# Reading the interface between a minibinder and a CopG domain protein

A phenylalanine juts from one of the target's helices, with small hydrophobic residues nearby and charged ones around the margins. The target is a ribbon-helix-helix CopG domain-containing protein from Actinomycetes, and its partner here was a 92-residue minibinder. Every structure and outcome below was computed, and none was measured.

Target sequence: MTSALVENLPRETADFLHRRTRRAGAGSVAEHVRHELITLARERAPIDNVVELAAEPDARPLPRPEVDHDAAILRSAYALPDDVWDVLCLRAAATGVPVSDYVHDELIALSRRTTIDDVMWEFGEVQAADPSLDIDFDAVLKAARYARGLD

Starting binder: SKEVREELKEKLDEFYEEYKDDDNDRAVFYLGIIFPFLEKGTFTEKEKKLLKVLFRLARKSVRRYISDEEEREELLELVDEFEEEYEELVEQ

Here is the predicted structure of the unmutated complex.
């Protein structure tokens, strides 16, 4: 069984993904992870500089990664589209690891960073649990953007 | 006092620096959200209610995400210091 499946992730990462699944209203944690990986693949990452250099006509070949016995299982479990899968495989090769290890590490990294959306959702849950609260969501958003260096 | 708030920001920034290589800011992000309110130094009644929620969520995040007992206690102490400064600002 692949190391990047939810049951093989650290407990805190799995708990994070289950919470996000509930917040997103996804039908399963696998469906939510699929969406997270699609987003990850479609956003530029620093490793893409290495991927682009390796694609140049006279580039030195990337080191051949170890055989990834779990790759097909991983792709199938999350139903990853061709374009997403290709990006993940290229990034894994540029990193020098099997794609299942790459995805495992990226899901852990994802779970370590609370997004502004996570914060806004958590305040939504607090407001729903205590309707007498008059939460200033605009103030929360502004402060969260400041904390991230966006304003 | 302003000096206390500057010291708190320095402590918070040290934790952000420590976490940046692992991108593991989830334990301290709520403190980052709290700080601009403390920097302002005055609070509406609505902001006071909001800050009570923020302090609760800050502690919840530290307990949830920091497994090392010593590091967890250090961060919880930082939350306590933020809240102590908040309480002093409210009283003035």
């Amino acid at each position: 069984m692949t190391s990047a499946l939810v049951e093989n992730l650290p407990r805190e990462t799995a708990d994070f993904l289950h919470r996000r699944t509930r917040r997103a209203g996804a039908g399963s944690v696998a469906e939510h992870v699929r969406h997270e990986l699609i987003t990850l693949a479609r956003e530029r990452a620093p490793i893409d500089n290495v991927v682009e250099l390796a694609a140049e006509p006279d580039a030195r070949p990337l080191p051949r990664p170890e055989v990834d016995h779990d790759a097909a299982i991983l792709r199938s479990a999350y139903a990853l589209p061709d374009d997403v899968w290709d990006v993940l495989c290229l990034r894994a090769a540029a990193t020098g690891v099997p794609v299942s290890d790459y995805v495992h590490d990226e899901l852990i990294a994802l779970s370590r960073r609370t997004t502004i959306d996570d914060v806004m959702w958590e305040f939504g849950e607090v407001q729903a649990a205590d309707p007498s609260l008059d939460i200033d969501f605009d103030a929360v958003l502004k402060a969260a953007r400041y904390a991230r260096g966006l304003d | 006092s302003k000096e206390v708030r500057e010291e708190l920001k320095e402590k918070l920034d040290e934790f952000y620096e420590e976490y940046k290589d692992d991108d593991n800011d989830r334990a301290v992000f709520y403190l980052g959200i709290i700080f601009p309110f403390l920097e302002k130094g005055t609070f509406t009644e609505k902001e006071k209610k909001l800050l009570k929620v923020l302090f609760r969520l800050a502690r919840k995040s530290v307990r949830r995400y920091i497994s090392d007992e010593e590091e967890r206690e250090e961060l919880l102490e930082l939350v306590d210091e933020f809240e102590e400064e908040y309480e002093e600002l409210v009283e003035q």

In the starting model, the binder's helix 2 lay against the target's Val119, Ala143 and Ala144, while its helix 3 covered that phenylalanine, Phe123. All substitutions were made in the binder, each mutant being built from the current lead, initially the starting design.

## 1. Tyr30 to Gln and Leu50 to Val

The binder bearing Tyr30 to Gln and Leu50 to Val was predicted to engage the target less tightly than the current lead. Gln30 kept the hydrogen bond to the target's Glu122 but lost the tyrosine's contact with Val119. Val50 touched the target's Ile135 instead of Phe123 and Val140. Either loss of hydrophobic packing could have been responsible.

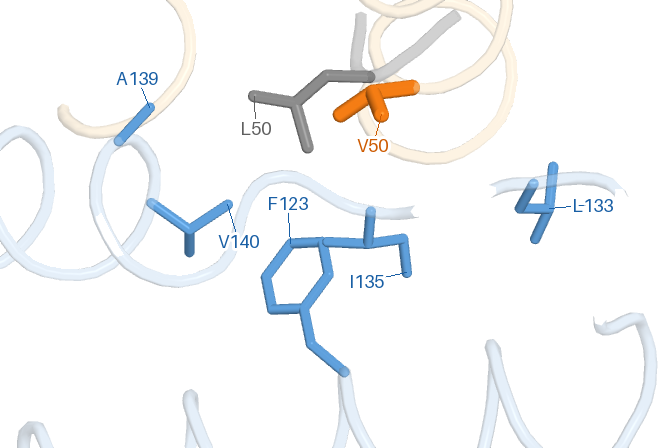
Leu50 to Val near the target's Phe123, Ile135 and Val140, with the old side chain gray, the new one orange and target residues blue. Only one of the repeated predictions is pictured each time, with dashes for its possible hydrogen bonds; the discussion ignores those that don't recur across predictions.

## 2. Tyr30 to Phe and Lys60 to Tyr

There was reason to expect that Tyr30 to Phe with Lys60 to Tyr made binding much weaker. The complex could not be modelled reliably. Both original residues had engaged the target's Glu122, by a hydrogen bond and a salt bridge respectively, so stripping that carboxylate of both partners may have been costly.

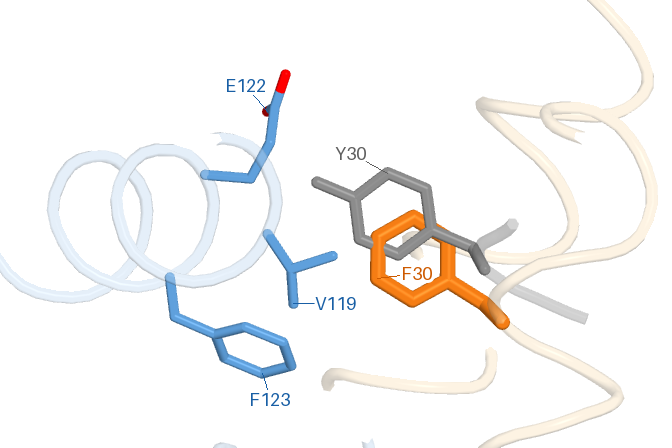
Tyr30 to Phe beside the target's Val119, Glu122 and Phe123.

## 3. Lys46 to Trp and Leu50 to Val

What Lys46 to Trp and Leu50 to Val produced was far weaker predicted binding, with no dependable placement of the binder. Lys46 had rested against the target's Asp134 and Asp136, forming a salt bridge with the former. Tryptophan offers no such charge, though the shortened residue 50 may have shared the blame.

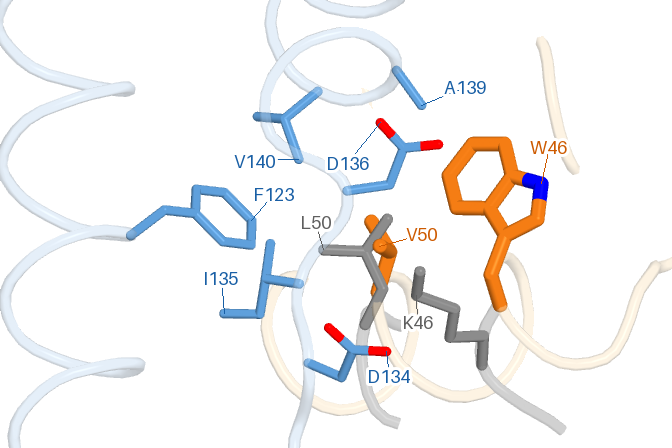
Lys46 to Trp and Leu50 to Val near the target's Phe123, Asp134, Asp136 and Val140.

## 4. Phe29 to Trp and Pro36 to Val

For Phe29 to Trp with Pro36 to Val, the computed verdict was neutral for binding. Trp29 retained the target's Thr114, Val119, Ala144 and Arg148, trading Ala147 for Ile116. Val36 kept the proline's contact with the target's Tyr146 and added Ala143 and Ala147. The surface apparently accommodated this pair without rewarding it.

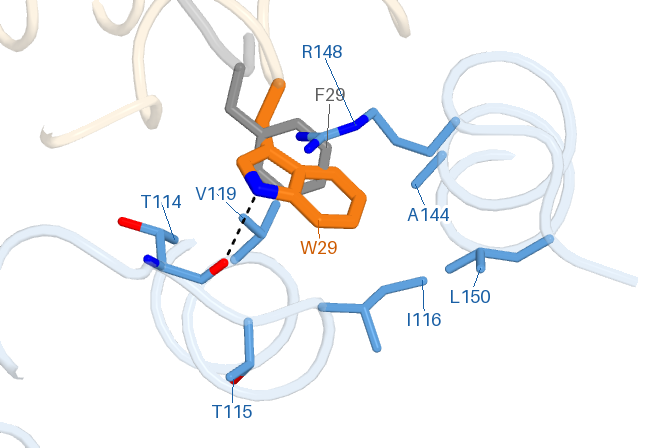
Phe29 to Trp among the target's Thr114, Ile116, Val119, Ala144 and Arg148.

## 5. Phe29 to Met

Introducing Phe29 to Met gave a decline in predicted binding. Methionine still reached the target's Val119, Ala144 and Arg148, but no longer Thr114 or Ala147. A broad ring probably fills this patch better than a narrow, flexible chain.

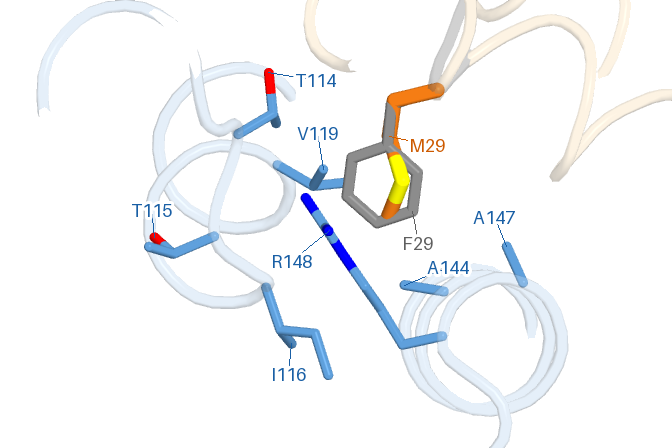
Phe29 to Met with the target's Thr114, Val119, Ala144, Ala147 and Arg148.

## 6. Asp23 to Ser and Glu39 to Phe

Asp23 to Ser with Glu39 to Phe made predicted binding no different. In the loop before helix 2, Ser23 gave up a salt bridge to the target's Arg113 and touched Ala109. Glu39 had only grazed the target's Tyr146, and Phe39 found no lasting partner. Both positions looked peripheral.

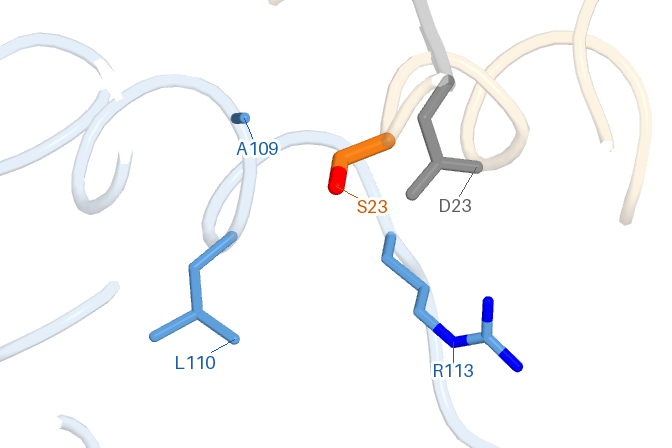
Asp23 to Ser near the target's Ala109, Leu110 and Arg113.

## 7. Phe37 to Arg

The binder bearing Phe37 to Arg was expected to engage the target far less tightly than the current lead. No trustworthy arrangement emerged. Phe37, in helix 2, had leaned against the target's Ala143, and a charged group likely suited that nonpolar spot poorly.

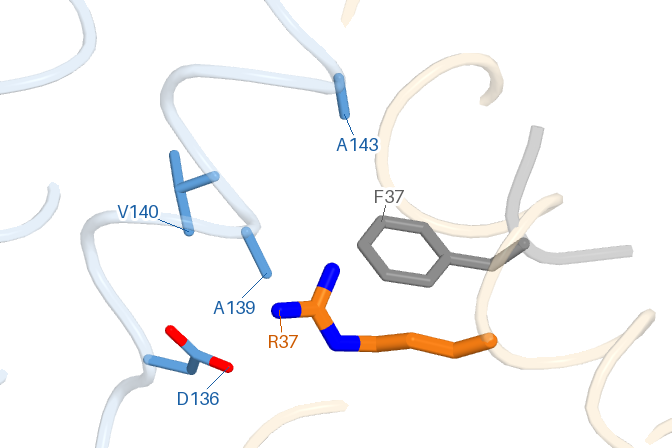
Phe37 to Arg near the target's Ala139, Val140 and Ala143.

## 8. Asn24 to Gly

There was reason to expect that Asn24 to Gly left binding neither stronger nor weaker. The loop residue lost its contact with the target's Arg112, and the binder's Asp23 and Arg26 also shed nearby interactions. Those loop-side contacts seemed to contribute little.

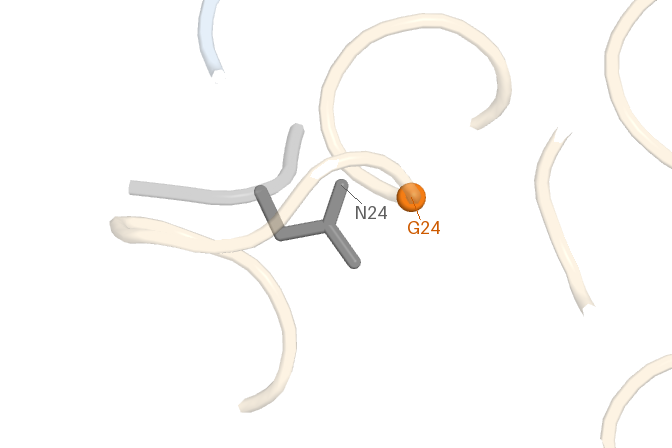
Asn24 to Gly, with the old binder laid onto the new pose and no target residue close enough to draw.

## 9. Leu50 to Tyr

What Leu50 to Tyr produced was weaker predicted binding, and the binder's position became uncertain. Leucine had nestled against the target's Phe123 and Val140, where a rigid ring with a polar tip may have been too bulky.

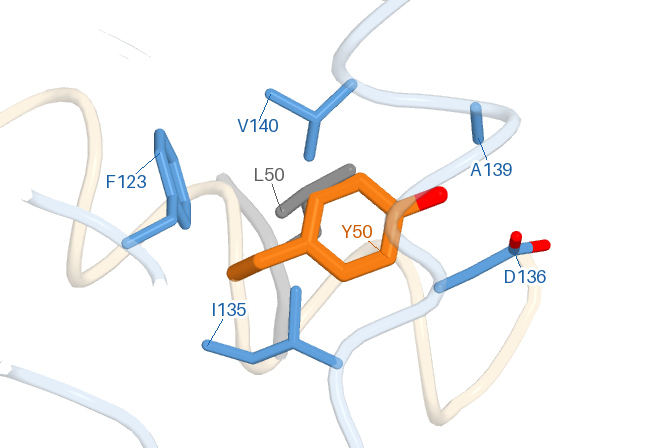
Leu50 to Tyr among the target's Phe123, Ile135 and Val140.

## 10. Asp23 to Trp

The computed verdict on Asp23 to Trp was neutral for binding. The salt bridge to the target's Arg113 disappeared, and tryptophan made no persistent contact in its place. As with serine, that ion pair appeared dispensable.

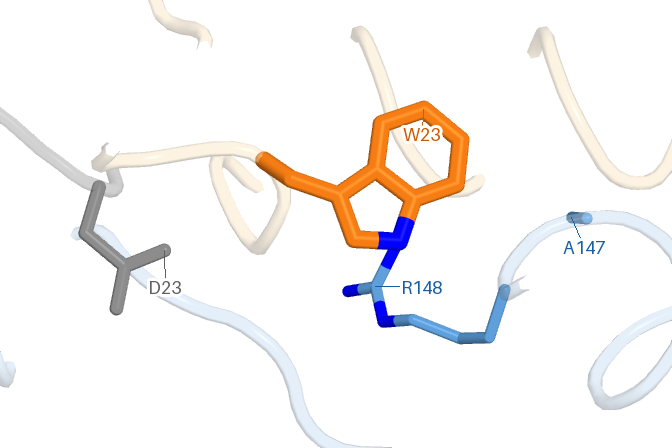
Asp23 to Trp with the target's Ala147 and Arg148, the old binder laid onto the new pose.

## 11. Lys46 to Glu

Introducing Lys46 to Glu brought a decline in modelled binding. The salt bridge with the target's Asp134 gave way to two neighbouring negative charges, and the contact with Asp136 vanished. This acidic loop presumably preferred a positive partner.

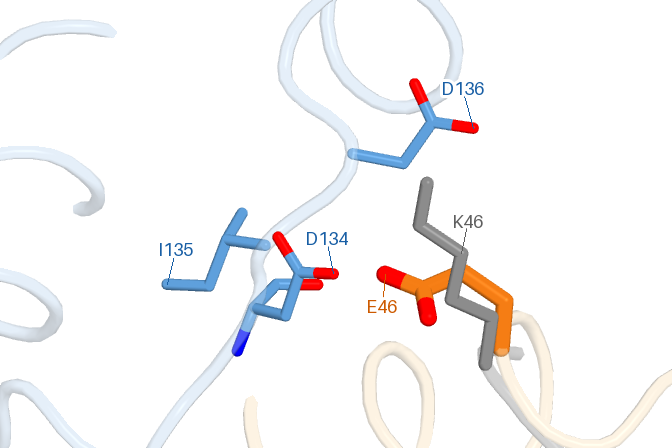
Lys46 to Glu facing the target's Asp134, Ile135 and Asp136.

## 12. Leu57 to Gln

Leu57 to Gln made no real difference to predicted binding. Glutamine lost the contact with the target's Glu122 but stayed against Phe123, which the binder's Tyr30 now also touched, perhaps compensating. The binder's Lys46 lost its salt bridge too, so that bond alone may not explain the lysine's value.

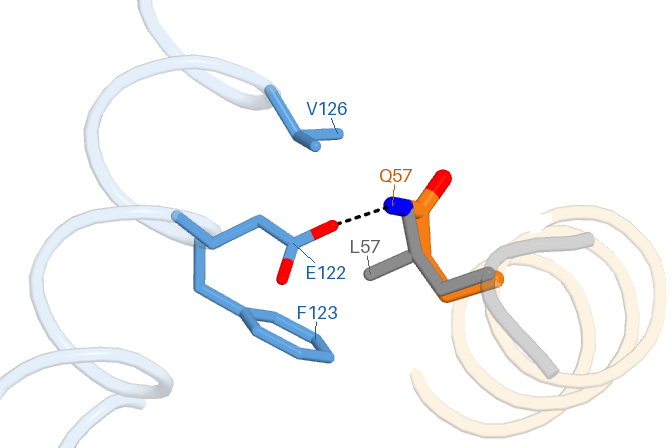
Leu57 to Gln beside the target's Glu122, Phe123 and Val126.

## 13. Phe29 to Trp and Ile33 to Leu

The binder bearing Phe29 to Trp and Ile33 to Leu was predicted to hold the target less tightly than the current lead. Trp29 lost the target's Thr114, while Leu33 kept Ala143 but let go of Val119 and Ala144. Since Trp29 was tolerated in mutant 4, suspicion fell on leucine's different branching, although it was never tested alone.

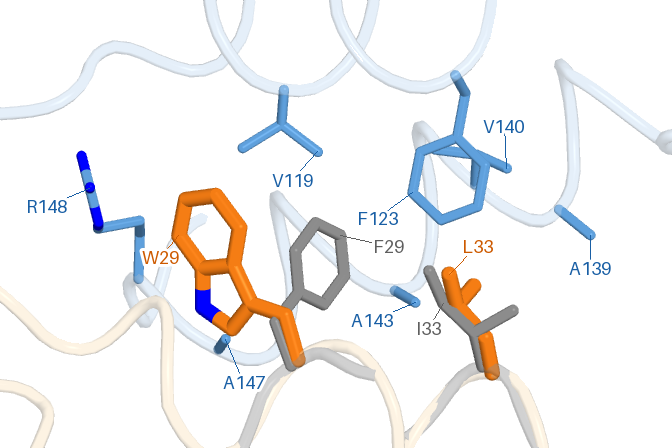
Phe29 to Trp and Ile33 to Leu near the target's Val119, Ala143, Ala147 and Arg148, with the old binder laid onto the new pose.

## 14. Lys46 to Phe

There was reason to expect that Lys46 to Phe made binding much weaker. As with tryptophan, no convincing complex was found. A hydrophobic ring probably sat badly against the target's Asp134 and Asp136, but the contacts did not explain why it fared worse than glutamate.

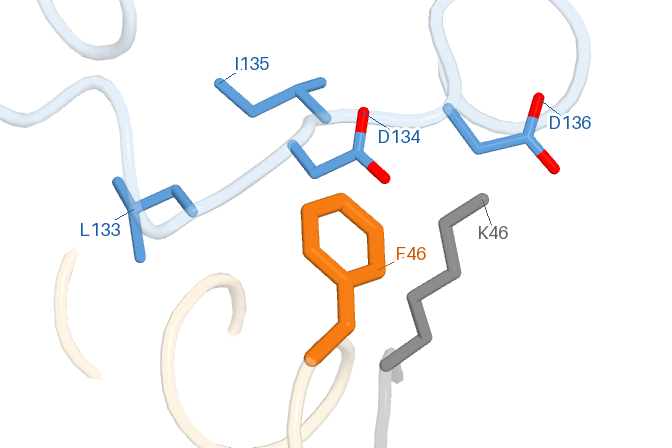
Lys46 to Phe by the target's Leu133, Asp134 and Asp136.

## 15. Pro36 to Ala and Leu50 to Ile

What Pro36 to Ala and Leu50 to Ile produced was tighter predicted binding, and this mutant became the current lead. Ala36 kept the target's Tyr146 and added Ala143, while Ile50 preserved Phe123 and Val140 and added Asp136. The binder's Tyr30 lost its hydrogen bond to the target's Glu122. Removing proline may have steadied helix 2, or isoleucine may have fitted better; the two effects were not separated.

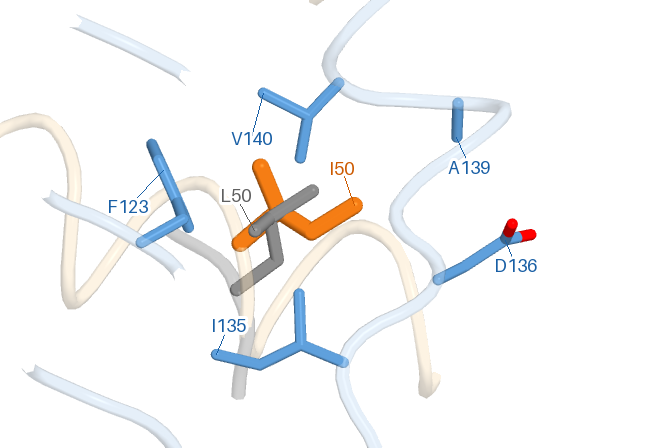
Leu50 to Ile against the target's Phe123, Asp136 and Val140.

## 16. Arg26 to Glu

The computed verdict on Arg26 to Glu was strongly stabilizing for binding, making it the current lead, with Ala36 and Ile50 retained. Arg26, in helix 2, had hydrogen-bonded to the backbone of the target's Ser111 and Arg112, but sat close to Arg112's positive charge. Glu26 instead formed a salt bridge with the target's Arg19 and a hydrogen bond with Thr114. The binder's Tyr16, Asp21 and Asn24 gained hydrogen bonds to the target's Arg113, Arg112 and Ser111, respectively. Replacing repulsion with attraction likely let this whole edge settle.

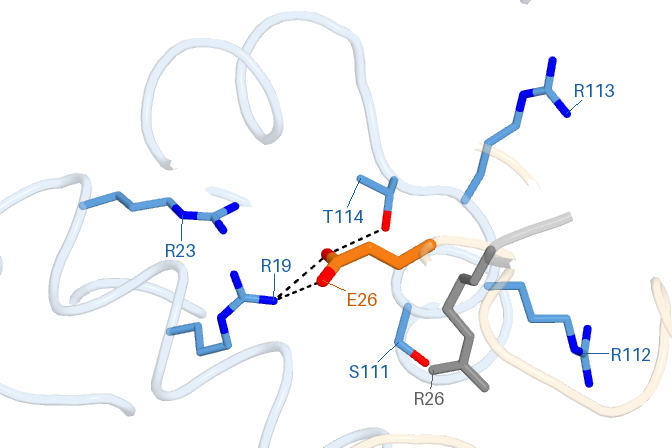
Arg26 to Glu among the target's Arg19, Arg112, Arg113 and Thr114.

## 17. Asp21 to Asn and Ala36 to Asn

Introducing Asp21 to Asn and Ala36 to Asn gave no shift in predicted binding, and neither was kept. Residue 21, in helix 1, bonded to the target's Arg112 through its own backbone, which either side chain allowed. Asn36 touched the target's Ala143 and Tyr146 just as alanine had.

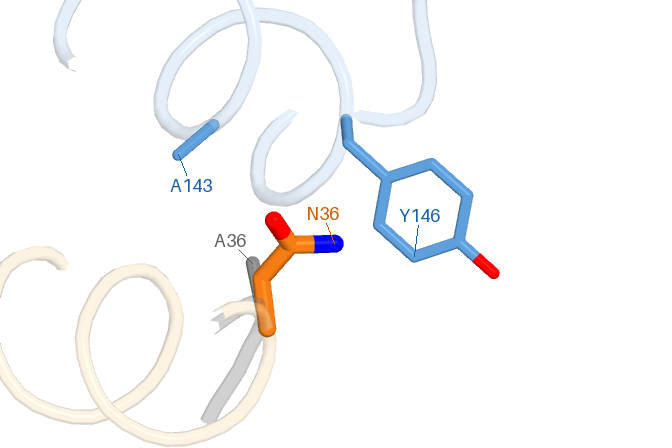
Ala36 to Asn beside the target's Ala143 and Tyr146.

## What this target wants from a binder

The best design was mutant 16, carrying Arg26 to Glu, Pro36 to Ala and Leu50 to Ile. Its interface was modelled with confidence, and its predicted binding was far better than the starting design's.

Final binder: SKEVREELKEKLDEFYEEYKDDDNDEAVFYLGIIFAFLEKGTFTEKEKKILKVLFRLARKSVRRYISDEEEREELLELVDEFEEEYEELVEQ

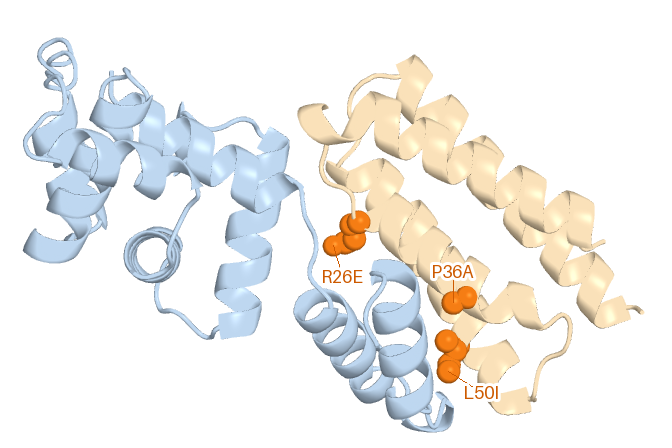
The whole final complex, with the target pale blue, the binder pale orange and side chains that differ from the start as orange spheres.

The predictions favored a hydrophobic centre. On binder helix 2, that meant an aromatic ring at 29, isoleucine at 33 and phenylalanine at 37, covering the target's Val119 and the alanine-rich surface around Ala143. On helix 3, it meant isoleucine or leucine at 50 against the target's Phe123, supported by the binder's untested Val53 and Leu54. Tyr30 and Lys60 looked worth keeping near the target's Glu122, though they were only changed in pairs of substitutions.

At the edges, the predictions favored complementary charge: glutamate at binder position 26 among the target's arginines, and lysine at 46 by its aspartates. Binder positions 21, 23, 24, 36, 39 and 57 tolerated at least some change. The models argued against arginine at 26 or 37, methionine at 29, an acid or aromatic at 46, and tyrosine at 50, with more tentative warnings against leucine at 33 and valine at 50.